Side-chain swaps in a minibinder against an ArsR/SmtB family regulator

The target is a metalloregulator ArsR/SmtB family transcription factor from Pseudomonadota.

Target sequence: MATRAQQREQSAADALAALGNRTRLRVFKLLVRAGPQGTNIGTIQRLLGVPATTLGHHLGTLAAAGLVSQDRRGREVICTANFKAIGEVLAYVKEECCAGVTFDEGSRAA

Starting binder sequence: SNHNFSIAEVVSLFVMGVRAAFLAAVAARAARGGKPDPDEDGDVDDNEEEDVREAVDLAKLLAKRL

Co-folded model of the target and the binder:
């Protein structure tokens, strides 16, 4: 069973890996810009010019990493950025930097 | 008491993490003999500057929202 610290590290790694693709960066950026209400898949497709099957694949990857939620509302699927999840990634990165603080900036690990 | 890293410092560390993920994807492609996978949209170019620019843009937007 993974510890809480190990789970947090794995979640951050998964999120960063999911963002290691130019199209997924653009999708996520669009959803962050859209804010907590999100937007529908059709709007994402139109704004980015990405084929529907490709977009579905990337949304699935982002969702599996915990960065995106998809909510069906009738015939629409509303996609939202998970601001809590990405906030935790940033908090993790900041804390790992602080764990290595030295007499001069960033020259020491652990 | 709190020791503050600036928003710029957190953004820089986030961009470094995303850039490392891009490099890992390139290495994985090389291990497959250069064959793409579905994540590559079938049109992989070698434009690290554009990848970094997209990551920087996202990080700046997150700094405004968070």
């Amino acid at each position: 069973m993974a510890t809480r610290a190990q789970q947090r590290e794995q979640s951050a790694a998964d999120a960063l890996a999911a963002l290691g693709n130019r199209t997924r960066l653009r999708v996520f950026k669009l959803l962050v810009r859209a804010g907590p209400q999100g937007t529908n898949i059709g709007t994402i497709q139109r704004l980015l010019g990405v084929p529907a099957t490709t977009l579905g694949h990337h949304l699935g990857t982002l969702a599996a990493a915990g960065l995106v939620s998809q909510d069906r509302r009738g015939r629409e699927v509303i996609c939202t950025a998970n601001f809590k999840a990405i906030g935790e990634v940033l908090a993790y990165v900041k804390e790992e930097c602080c764990a290595g603080v030295t007499f001069d900036e960033g020259s020491r690990a652990a | 008491s709190n020791h503050n890293f600036s928003i710029a410092e957190v953004v820089s560390l986030f961009v470094m993490g995303v850039r490392a993920a891009f490099l890992a994807a390139v290495a994985a492609r090389a291990a497959r003999g250069g064959k793409p996978d579905p994540d590559e949209d079938g049109d992989v170019d070698d434009n690290e500057e554009e990848d970094v620019r997209e990551a920087v843009d996202l990080a700046k937007l997150l700094a405004k929202r968070l």

All structures and binding effects described here are computational predictions, and none has been measured in a laboratory.

1. Val18Tyr/Asp39Glu. The predicted grip on the target loosens relative to the starting design, which remains the incumbent. Val18, in the binder's first helix, rests against target Leu19 and Leu25, whereas tyrosine lies against target Gly20 and Asn21. Binder Phe22 loses those same residues and target Arg22, suggesting that the new ring crowds its neighbor. In the binder's loop, Glu39 forms a salt bridge to target Arg24, which Asp39 only grazed. Neither swap's effect is isolated.

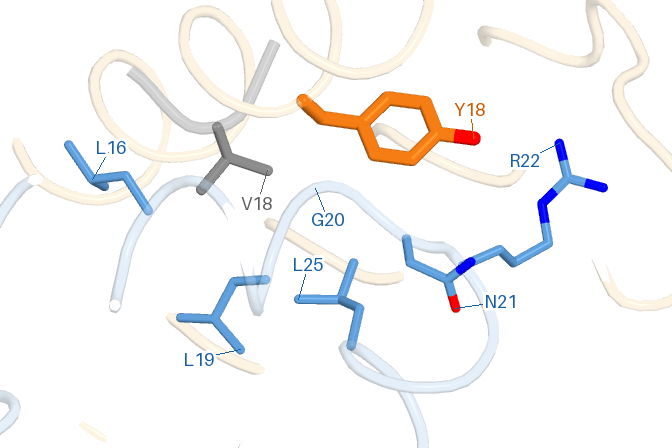
Val18Tyr near target Leu19, Gly20, Asn21 and Leu25, with the old side chain gray, the new one orange and target residues blue. Throughout, dashed lines are the polar contacts of just the one model drawn; the text goes by what most predictions agree on, which may be fewer bonds.

2. With Ala25Trp/Arg65Val, the modelled complex seems more loosely bound, and the swaps are dropped. Arg65, in the binder's second helix, hydrogen-bonds to the backbone of target Val32 and Arg33 and leans on target Phe83; valine keeps only Phe83. Binder Ala25 brushes target Gly20, and the much larger tryptophan finds no lasting partner. The cost could come from the lost hydrogen bonds, the unused bulk or both.

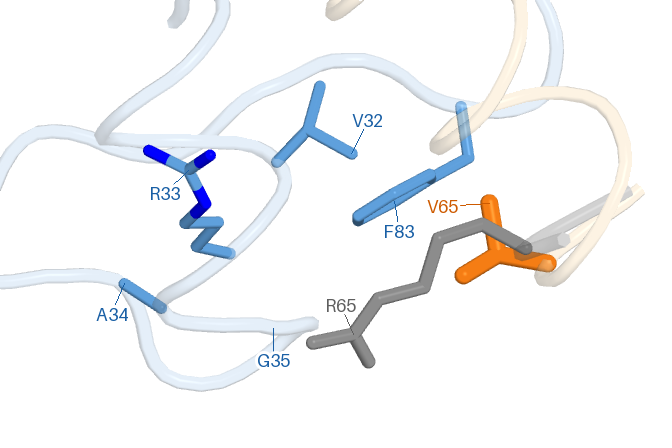
Arg65Val beside target Val32, Arg33 and Phe83.

3. Against the incumbent, Ala21Leu/Asp57Glu is predicted to make a poorer binder. In the first helix, leucine turns alanine's glancing contact with target Leu16 into a firmer one. In the second, glutamate preserves aspartate's salt bridge to target Lys29. Binder Leu58 meanwhile trades target Leu19 for Val32. These contacts do not explain the decline, and neither swap is kept.

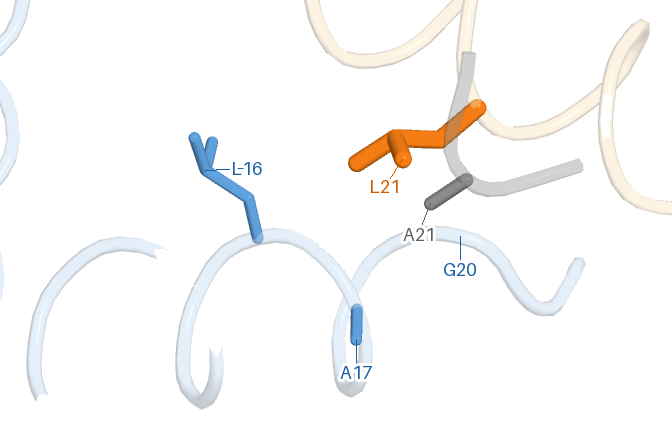
Ala21Leu beside target Leu16, Ala17 and Gly20.

4. All told, the Phe5Met/Glu54Asp design is predicted to bind more strongly, and it becomes the incumbent. In the binder's opening loop, methionine retains phenylalanine's contacts with target Lys94 and Cys98 but gives up Cys97. In the second helix, aspartate keeps the salt bridges to target Arg26 and Lys29 and the contact with Leu25, though it no longer lies along Arg26. A shorter acid apparently suffices for this basic patch, but the gain cannot be assigned to either swap.

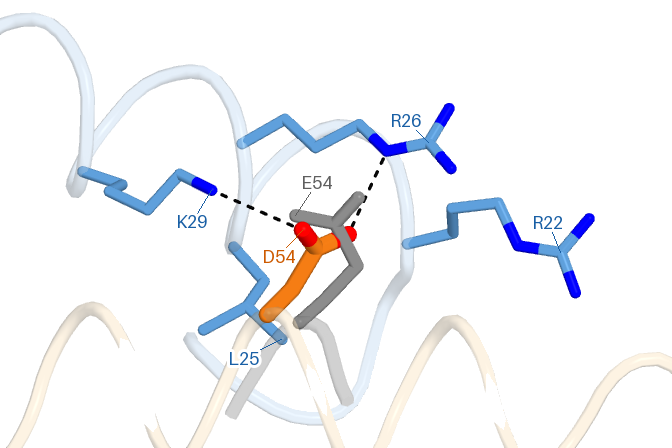
Glu54Asp among target Arg22, Leu25, Arg26 and Lys29.

5. Asp51Phe, computed against the incumbent, comes out positive for binding and is carried forward. Asp51, in the binder's second helix, makes a salt bridge to target Arg22. Phenylalanine instead spreads across target Gly20, Asn21, Arg22 and Leu25, largely taking over from binder Phe22. Binder Asp43 also gains a contact with target Thr54 and a hydrogen bond to target His58. Covering this surface seems worth more than the charge pair, perhaps because other binder acids already serve Arg22.

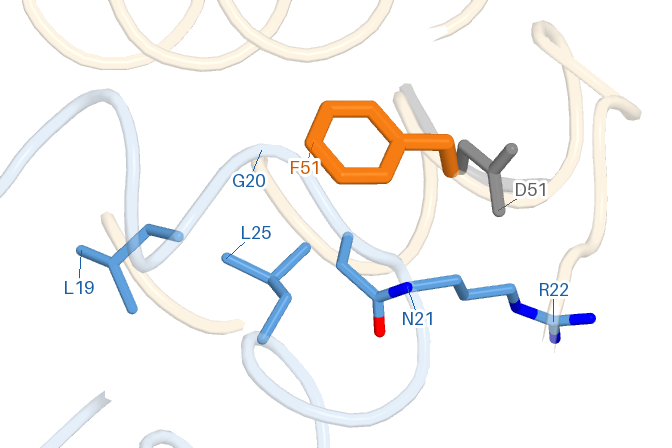
Asp51Phe beside target Gly20, Asn21, Arg22 and Leu25.

6. Here is what Leu13Phe/Arg65Leu does: it leaves predicted affinity about unchanged, so the incumbent stays. Phenylalanine in the first helix meets target Val93 and Cys97 just as leucine did, and the ring reaches nothing new. Binder Leu65 lacks arginine's hydrogen bonds to the target backbone and only skims target Val32 and Phe83. Unless the swaps offset each other, those bonds appear dispensable.

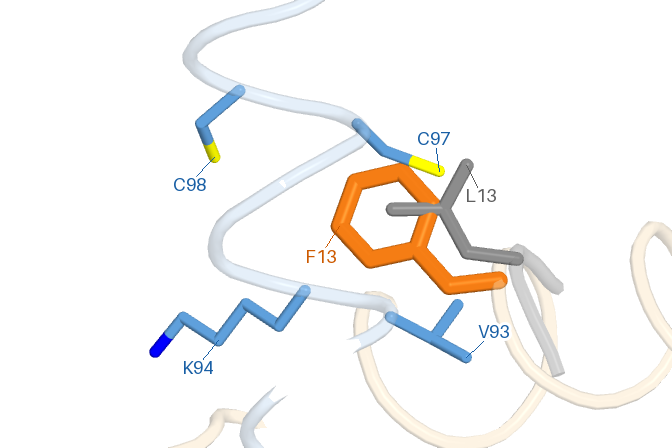
Leu13Phe near target Val93, Lys94 and Cys97.

7. Leu58Asp/Arg65Tyr. The predicted grip loosens sharply, the binder shifts on the target, and the design is set aside. Leu58, in the binder's second helix, nestles among target Leu25, Phe28, Lys29 and Val32. Aspartate keeps only Lys29 and forms a salt bridge with target Arg33. Binder Tyr65 replaces arginine's hydrogen bonds with contacts to target Gly35 and Pro36, retaining Phe83. Placing a charge in a mostly nonpolar site is a plausible cause, though this pair cannot establish it.

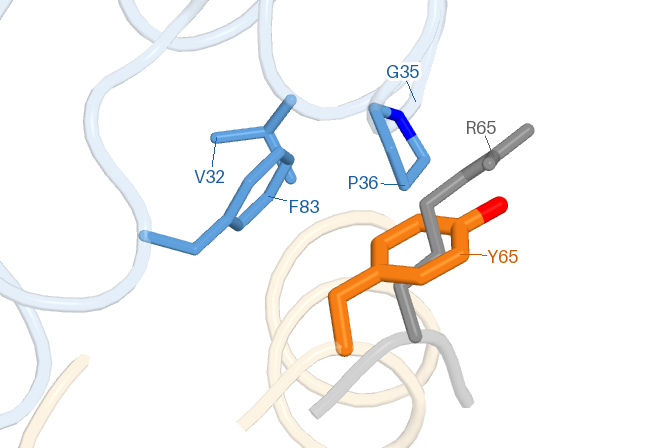
Arg65Tyr near target Gly35, Pro36 and Phe83, with the old binder laid onto the new pose.

8. With Met5Phe, the modelled complex seems about as tightly bound, and methionine stays. In the incumbent, binder Met5 touches target Cys97, and the restored phenylalanine adds target Lys94 and Cys98 to no clear benefit. Either hydrophobic side chain seems to serve, which hints that Glu54Asp mattered more in design 4, although the background has since changed.

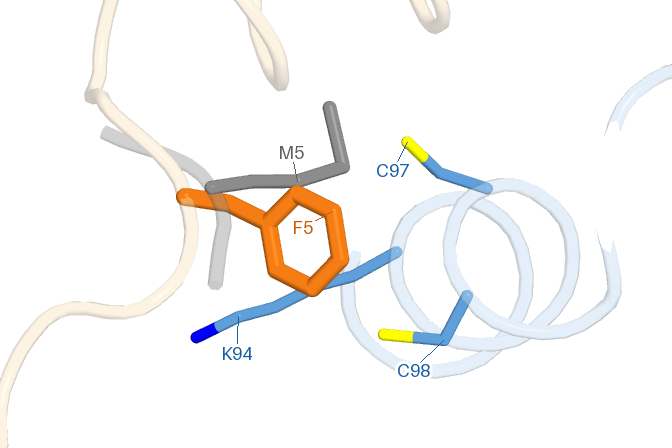
Met5Phe beside target Lys94, Cys97 and Cys98.

9. Against the incumbent, Leu62Phe is predicted to leave binding essentially unchanged and is not adopted. Leu62, late in the binder's second helix, sits against target Val32, Ile86 and Leu90, while phenylalanine holds only Ile86. This nonpolar patch seems to tolerate the ring without rewarding its size.

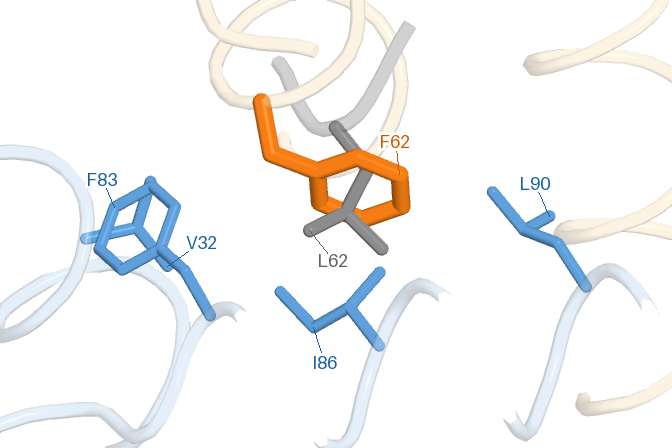
Leu62Phe among target Val32, Phe83, Ile86 and Leu90.

10. All told, the Leu58Thr design is expected to bind more strongly, and it becomes the incumbent. Threonine keeps leucine's contacts with target Leu25, Phe28 and Lys29 and releases Val32. Farther away, binder Glu9 gains a salt bridge to target Lys94, while binder Met5 and Leu13 leave target Cys97 for Leu90 and Lys94, respectively. A smaller, uncharged side chain may let the helices settle differently, since the local contacts alone do not explain the gain.

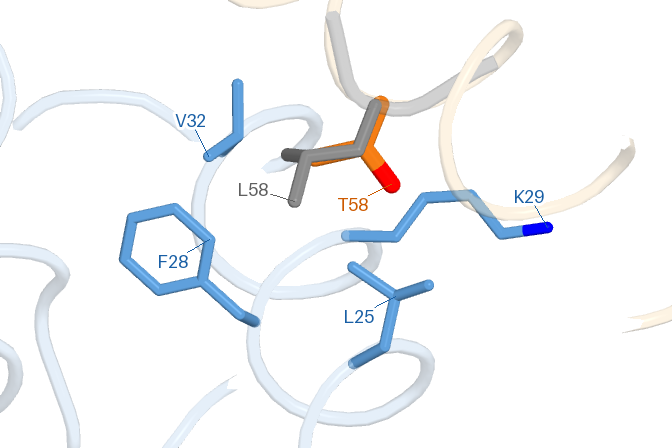
Leu58Thr among target Leu25, Phe28, Lys29 and Val32.

11. Glu40Met, computed against the incumbent, is flat for binding and is not kept. Glu40, in the loop between the binder's helices, only grazes target Asn21 and His58, and methionine makes no persistent contact. The charge here appears to contribute little.

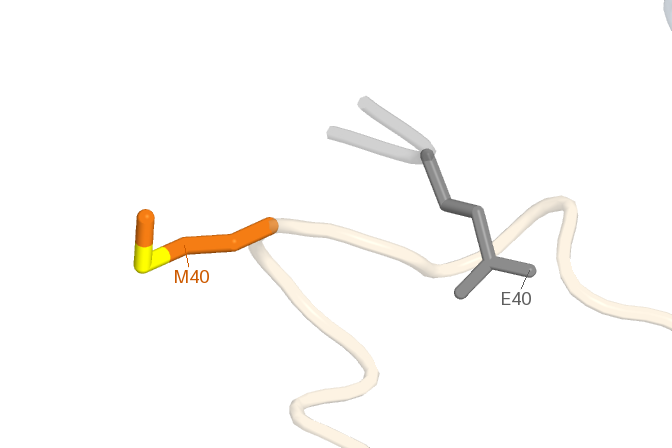
Glu40Met with the old binder laid onto the new pose and no target residue close enough to draw.

12. Here is what Leu62Ala does: it lowers predicted affinity, so leucine stays. In this incumbent, binder Leu62 spans target Phe28, Val32, Phe83 and Ile86, but alanine reaches only Ile86. The salt bridge from binder Glu9 to target Lys94 also disappears. With phenylalanine tolerated earlier, the likely requirement is enough hydrophobic bulk to fill this patch.

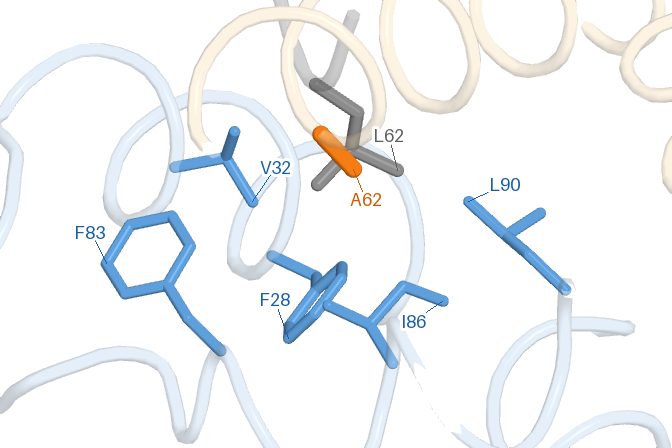
Leu62Ala among target Phe28, Val32, Phe83 and Ile86.

13. Lys35Glu/Arg65Tyr. The predicted grip neither tightens nor loosens appreciably, and the incumbent stands. Binder loop position 35 has no stable target partner with either charge. Tyrosine again exchanges arginine's hydrogen bonds for target Gly35 and Pro36 while staying on Phe83. Its acceptance here points toward Leu58Asp as the main liability in design 7.

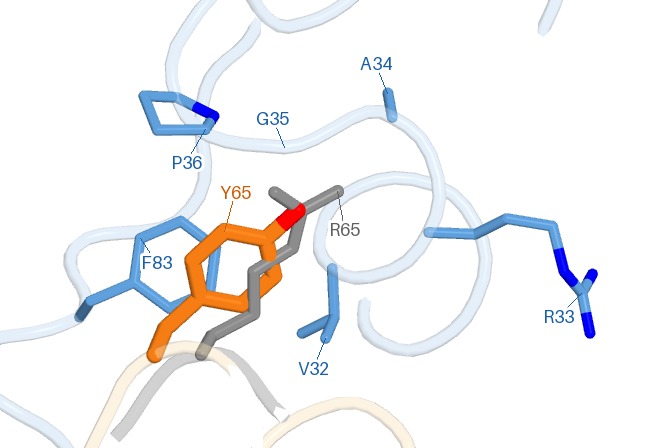
Arg65Tyr near target Val32, Arg33, Gly35, Pro36 and Phe83.

14. With Phe51Glu/Arg65Pro, the modelled complex seems far more loosely bound, and both swaps are discarded. The binder cannot be placed reliably, so its new contacts are unknown. Glutamate removes the ring covering target Gly20, Asn21, Arg22 and Leu25. Proline cannot reproduce arginine's hydrogen bonds and may distort the end of the second helix. Either could contribute.

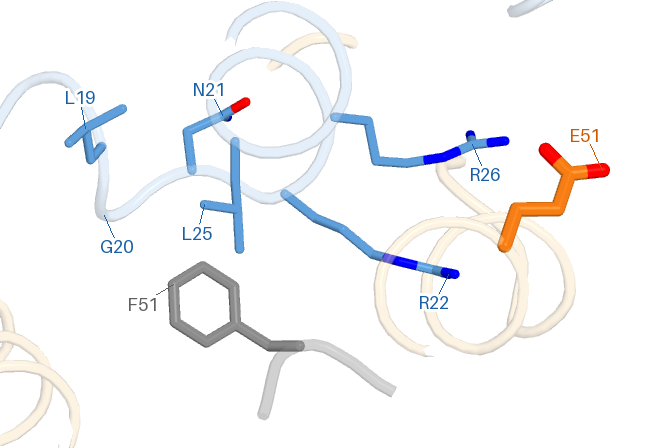
Phe51Glu near target Gly20, Asn21, Arg22 and Leu25, with the variant laid onto the earlier design's pose.

15. Against the incumbent, Gly17Val is predicted to give an equivalent binder, and glycine stays. Gly17, in the binder's first helix, scarcely reaches target Leu16. Valine meets both target Leu16 and Val93, but binder Leu13 loses Val93, so the added bulk may just redistribute contact.

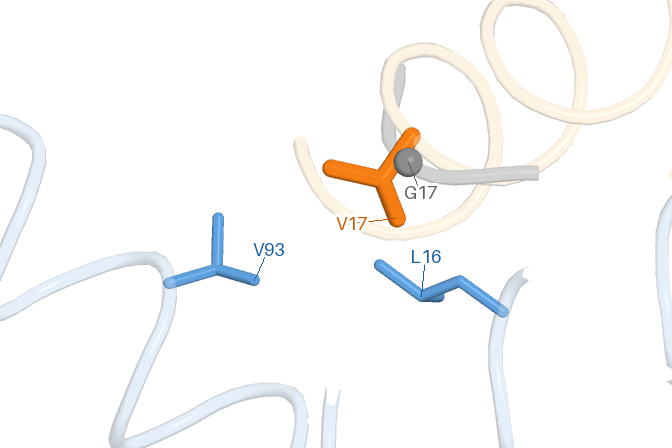
Gly17Val beside target Leu16 and Val93.

16. All told, the Asp43Asn design is predicted to bind about as well as the incumbent and is not carried forward. Binder Asp43 hydrogen-bonds to target Thr23 and His58, makes a backbone hydrogen bond with target Asn21 and touches target Thr54. Asparagine holds none of these steadily. The loop's polar network may add little net binding, as can happen when water offers comparable partners.

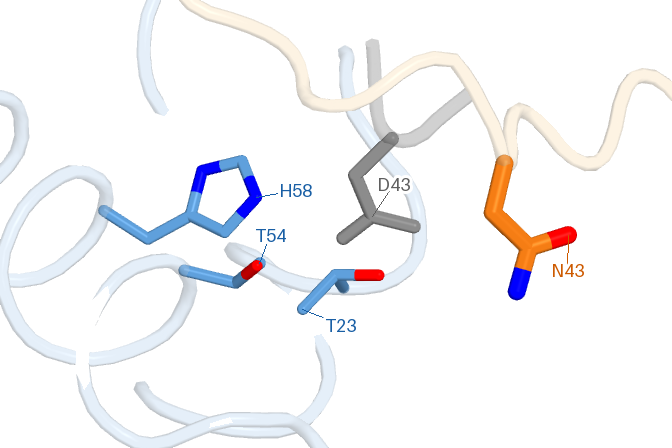
Asp43Asn near target Thr23, Thr54 and His58.

17. Glu40Leu, computed against the incumbent, comes out flat for binding, so glutamate remains. Leucine rests on target His58, which glutamate only brushed. However, binder Asp41 loses target His57, and binder Asp43 loses its backbone hydrogen bond with target Asn21. As with methionine, a hydrophobic residue here brings no evident advantage.

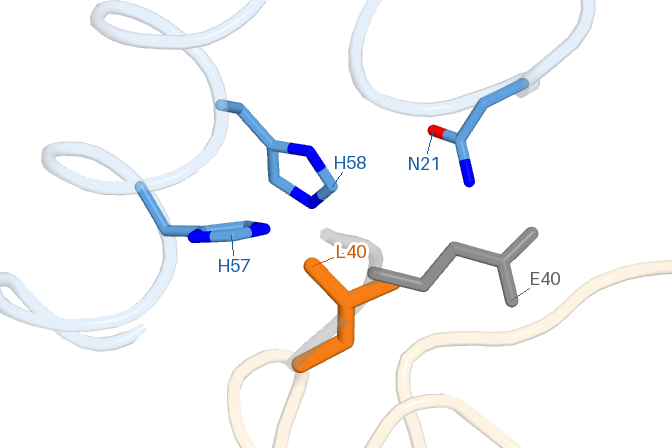
Glu40Leu near target Asn21, His57 and His58, with the old binder laid onto the new pose.

18. Here is what Asp41Gln does: it keeps predicted affinity roughly level, and the incumbent holds. Glutamine preserves aspartate's contact with target His57 but not its hydrogen bond to target Thr54. This again suggests that individual polar contacts from the binder's loop are expendable.

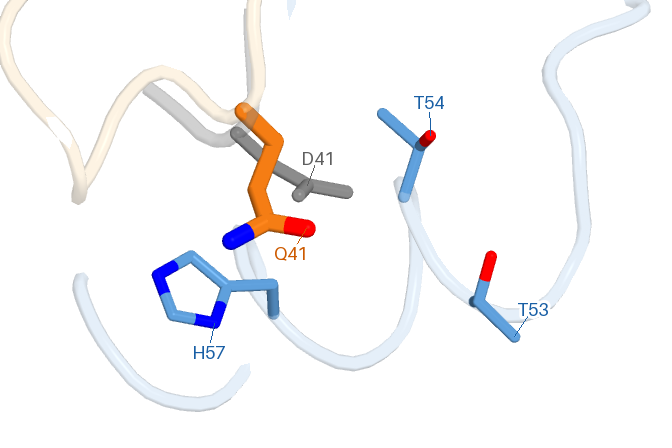
Asp41Gln beside target Thr53, Thr54 and His57.

19. Val18Asp/Asp43Leu. The predicted grip loosens greatly, no trustworthy bound arrangement emerges, and the swaps are dropped. Aspartate puts a charge where binder Val18 met target Leu19, while leucine removes the side chain that bonded to target Thr23 and His58. Because Asp43Asn shed those bonds without clear cost, the charge at binder position 18 is the likelier cause, although leucine may bring its own penalty.

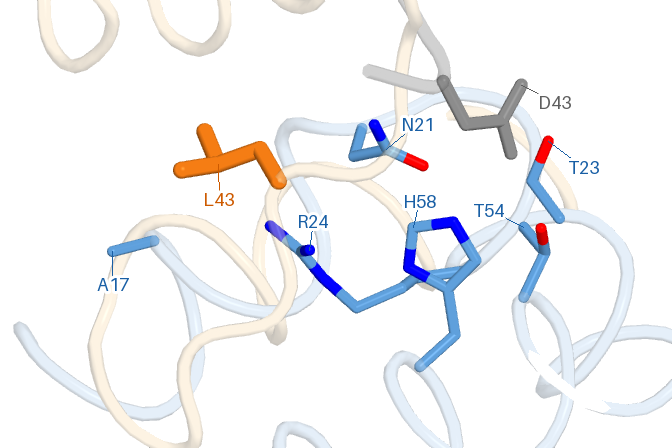
Asp43Leu near target Asn21, Thr23, Thr54 and His58, with the variant laid onto the earlier design's pose.

The best design overall is design 10, carrying Phe5Met/Asp51Phe/Glu54Asp/Leu58Thr. It is predicted to bind far better than the start, and its interface is modelled with confidence.

Final binder sequence: SNHNMSIAEVVSLFVMGVRAAFLAAVAARAARGGKPDPDEDGDVDDNEEEFVRDAVDTAKLLAKRL

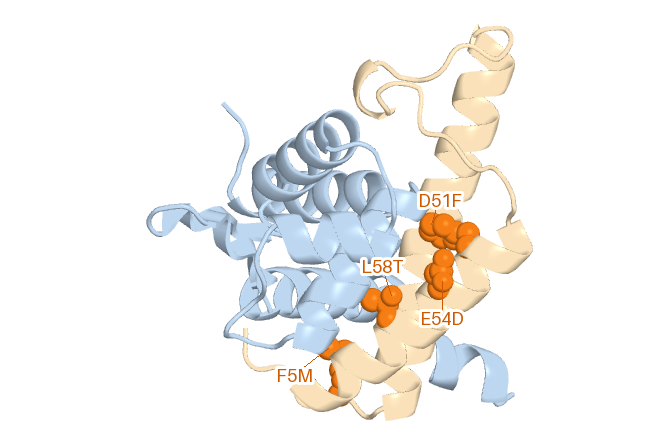
The whole final complex, with the target pale blue, the binder pale orange and side chains that differ from the start shown as orange spheres.

Against this target, the predictions favor a mostly nonpolar core bordered by acids. The clearest preferences lie in the binder's second helix. Position 51 favors an aromatic ring over target Gly20, Asn21, Arg22 and Leu25. Position 58 favors small, uncharged threonine against target Leu25, Phe28 and Lys29. Position 62 calls for a substantial hydrophobic side chain, such as leucine, against target Phe28, Val32, Phe83 and Ile86. From the first helix, binder Phe14 and Val18 complete the core around target Leu19, though Phe14 is never varied.

Binder acids at 45, 50, 54 and 57 pair with target Arg22 and Lys29, with aspartate probably preferred at 54. Binder positions 5, 13, 17, 40, 41 and 43 accept the alternatives tried without predicted gain, and 65 appears to accept leucine or tyrosine. The predictions argue against trimming binder position 62 to alanine. On the less certain evidence of paired swaps, they also disfavor aspartate at 18 or 58, tyrosine at 18, and an acid at 51 combined with proline at 65.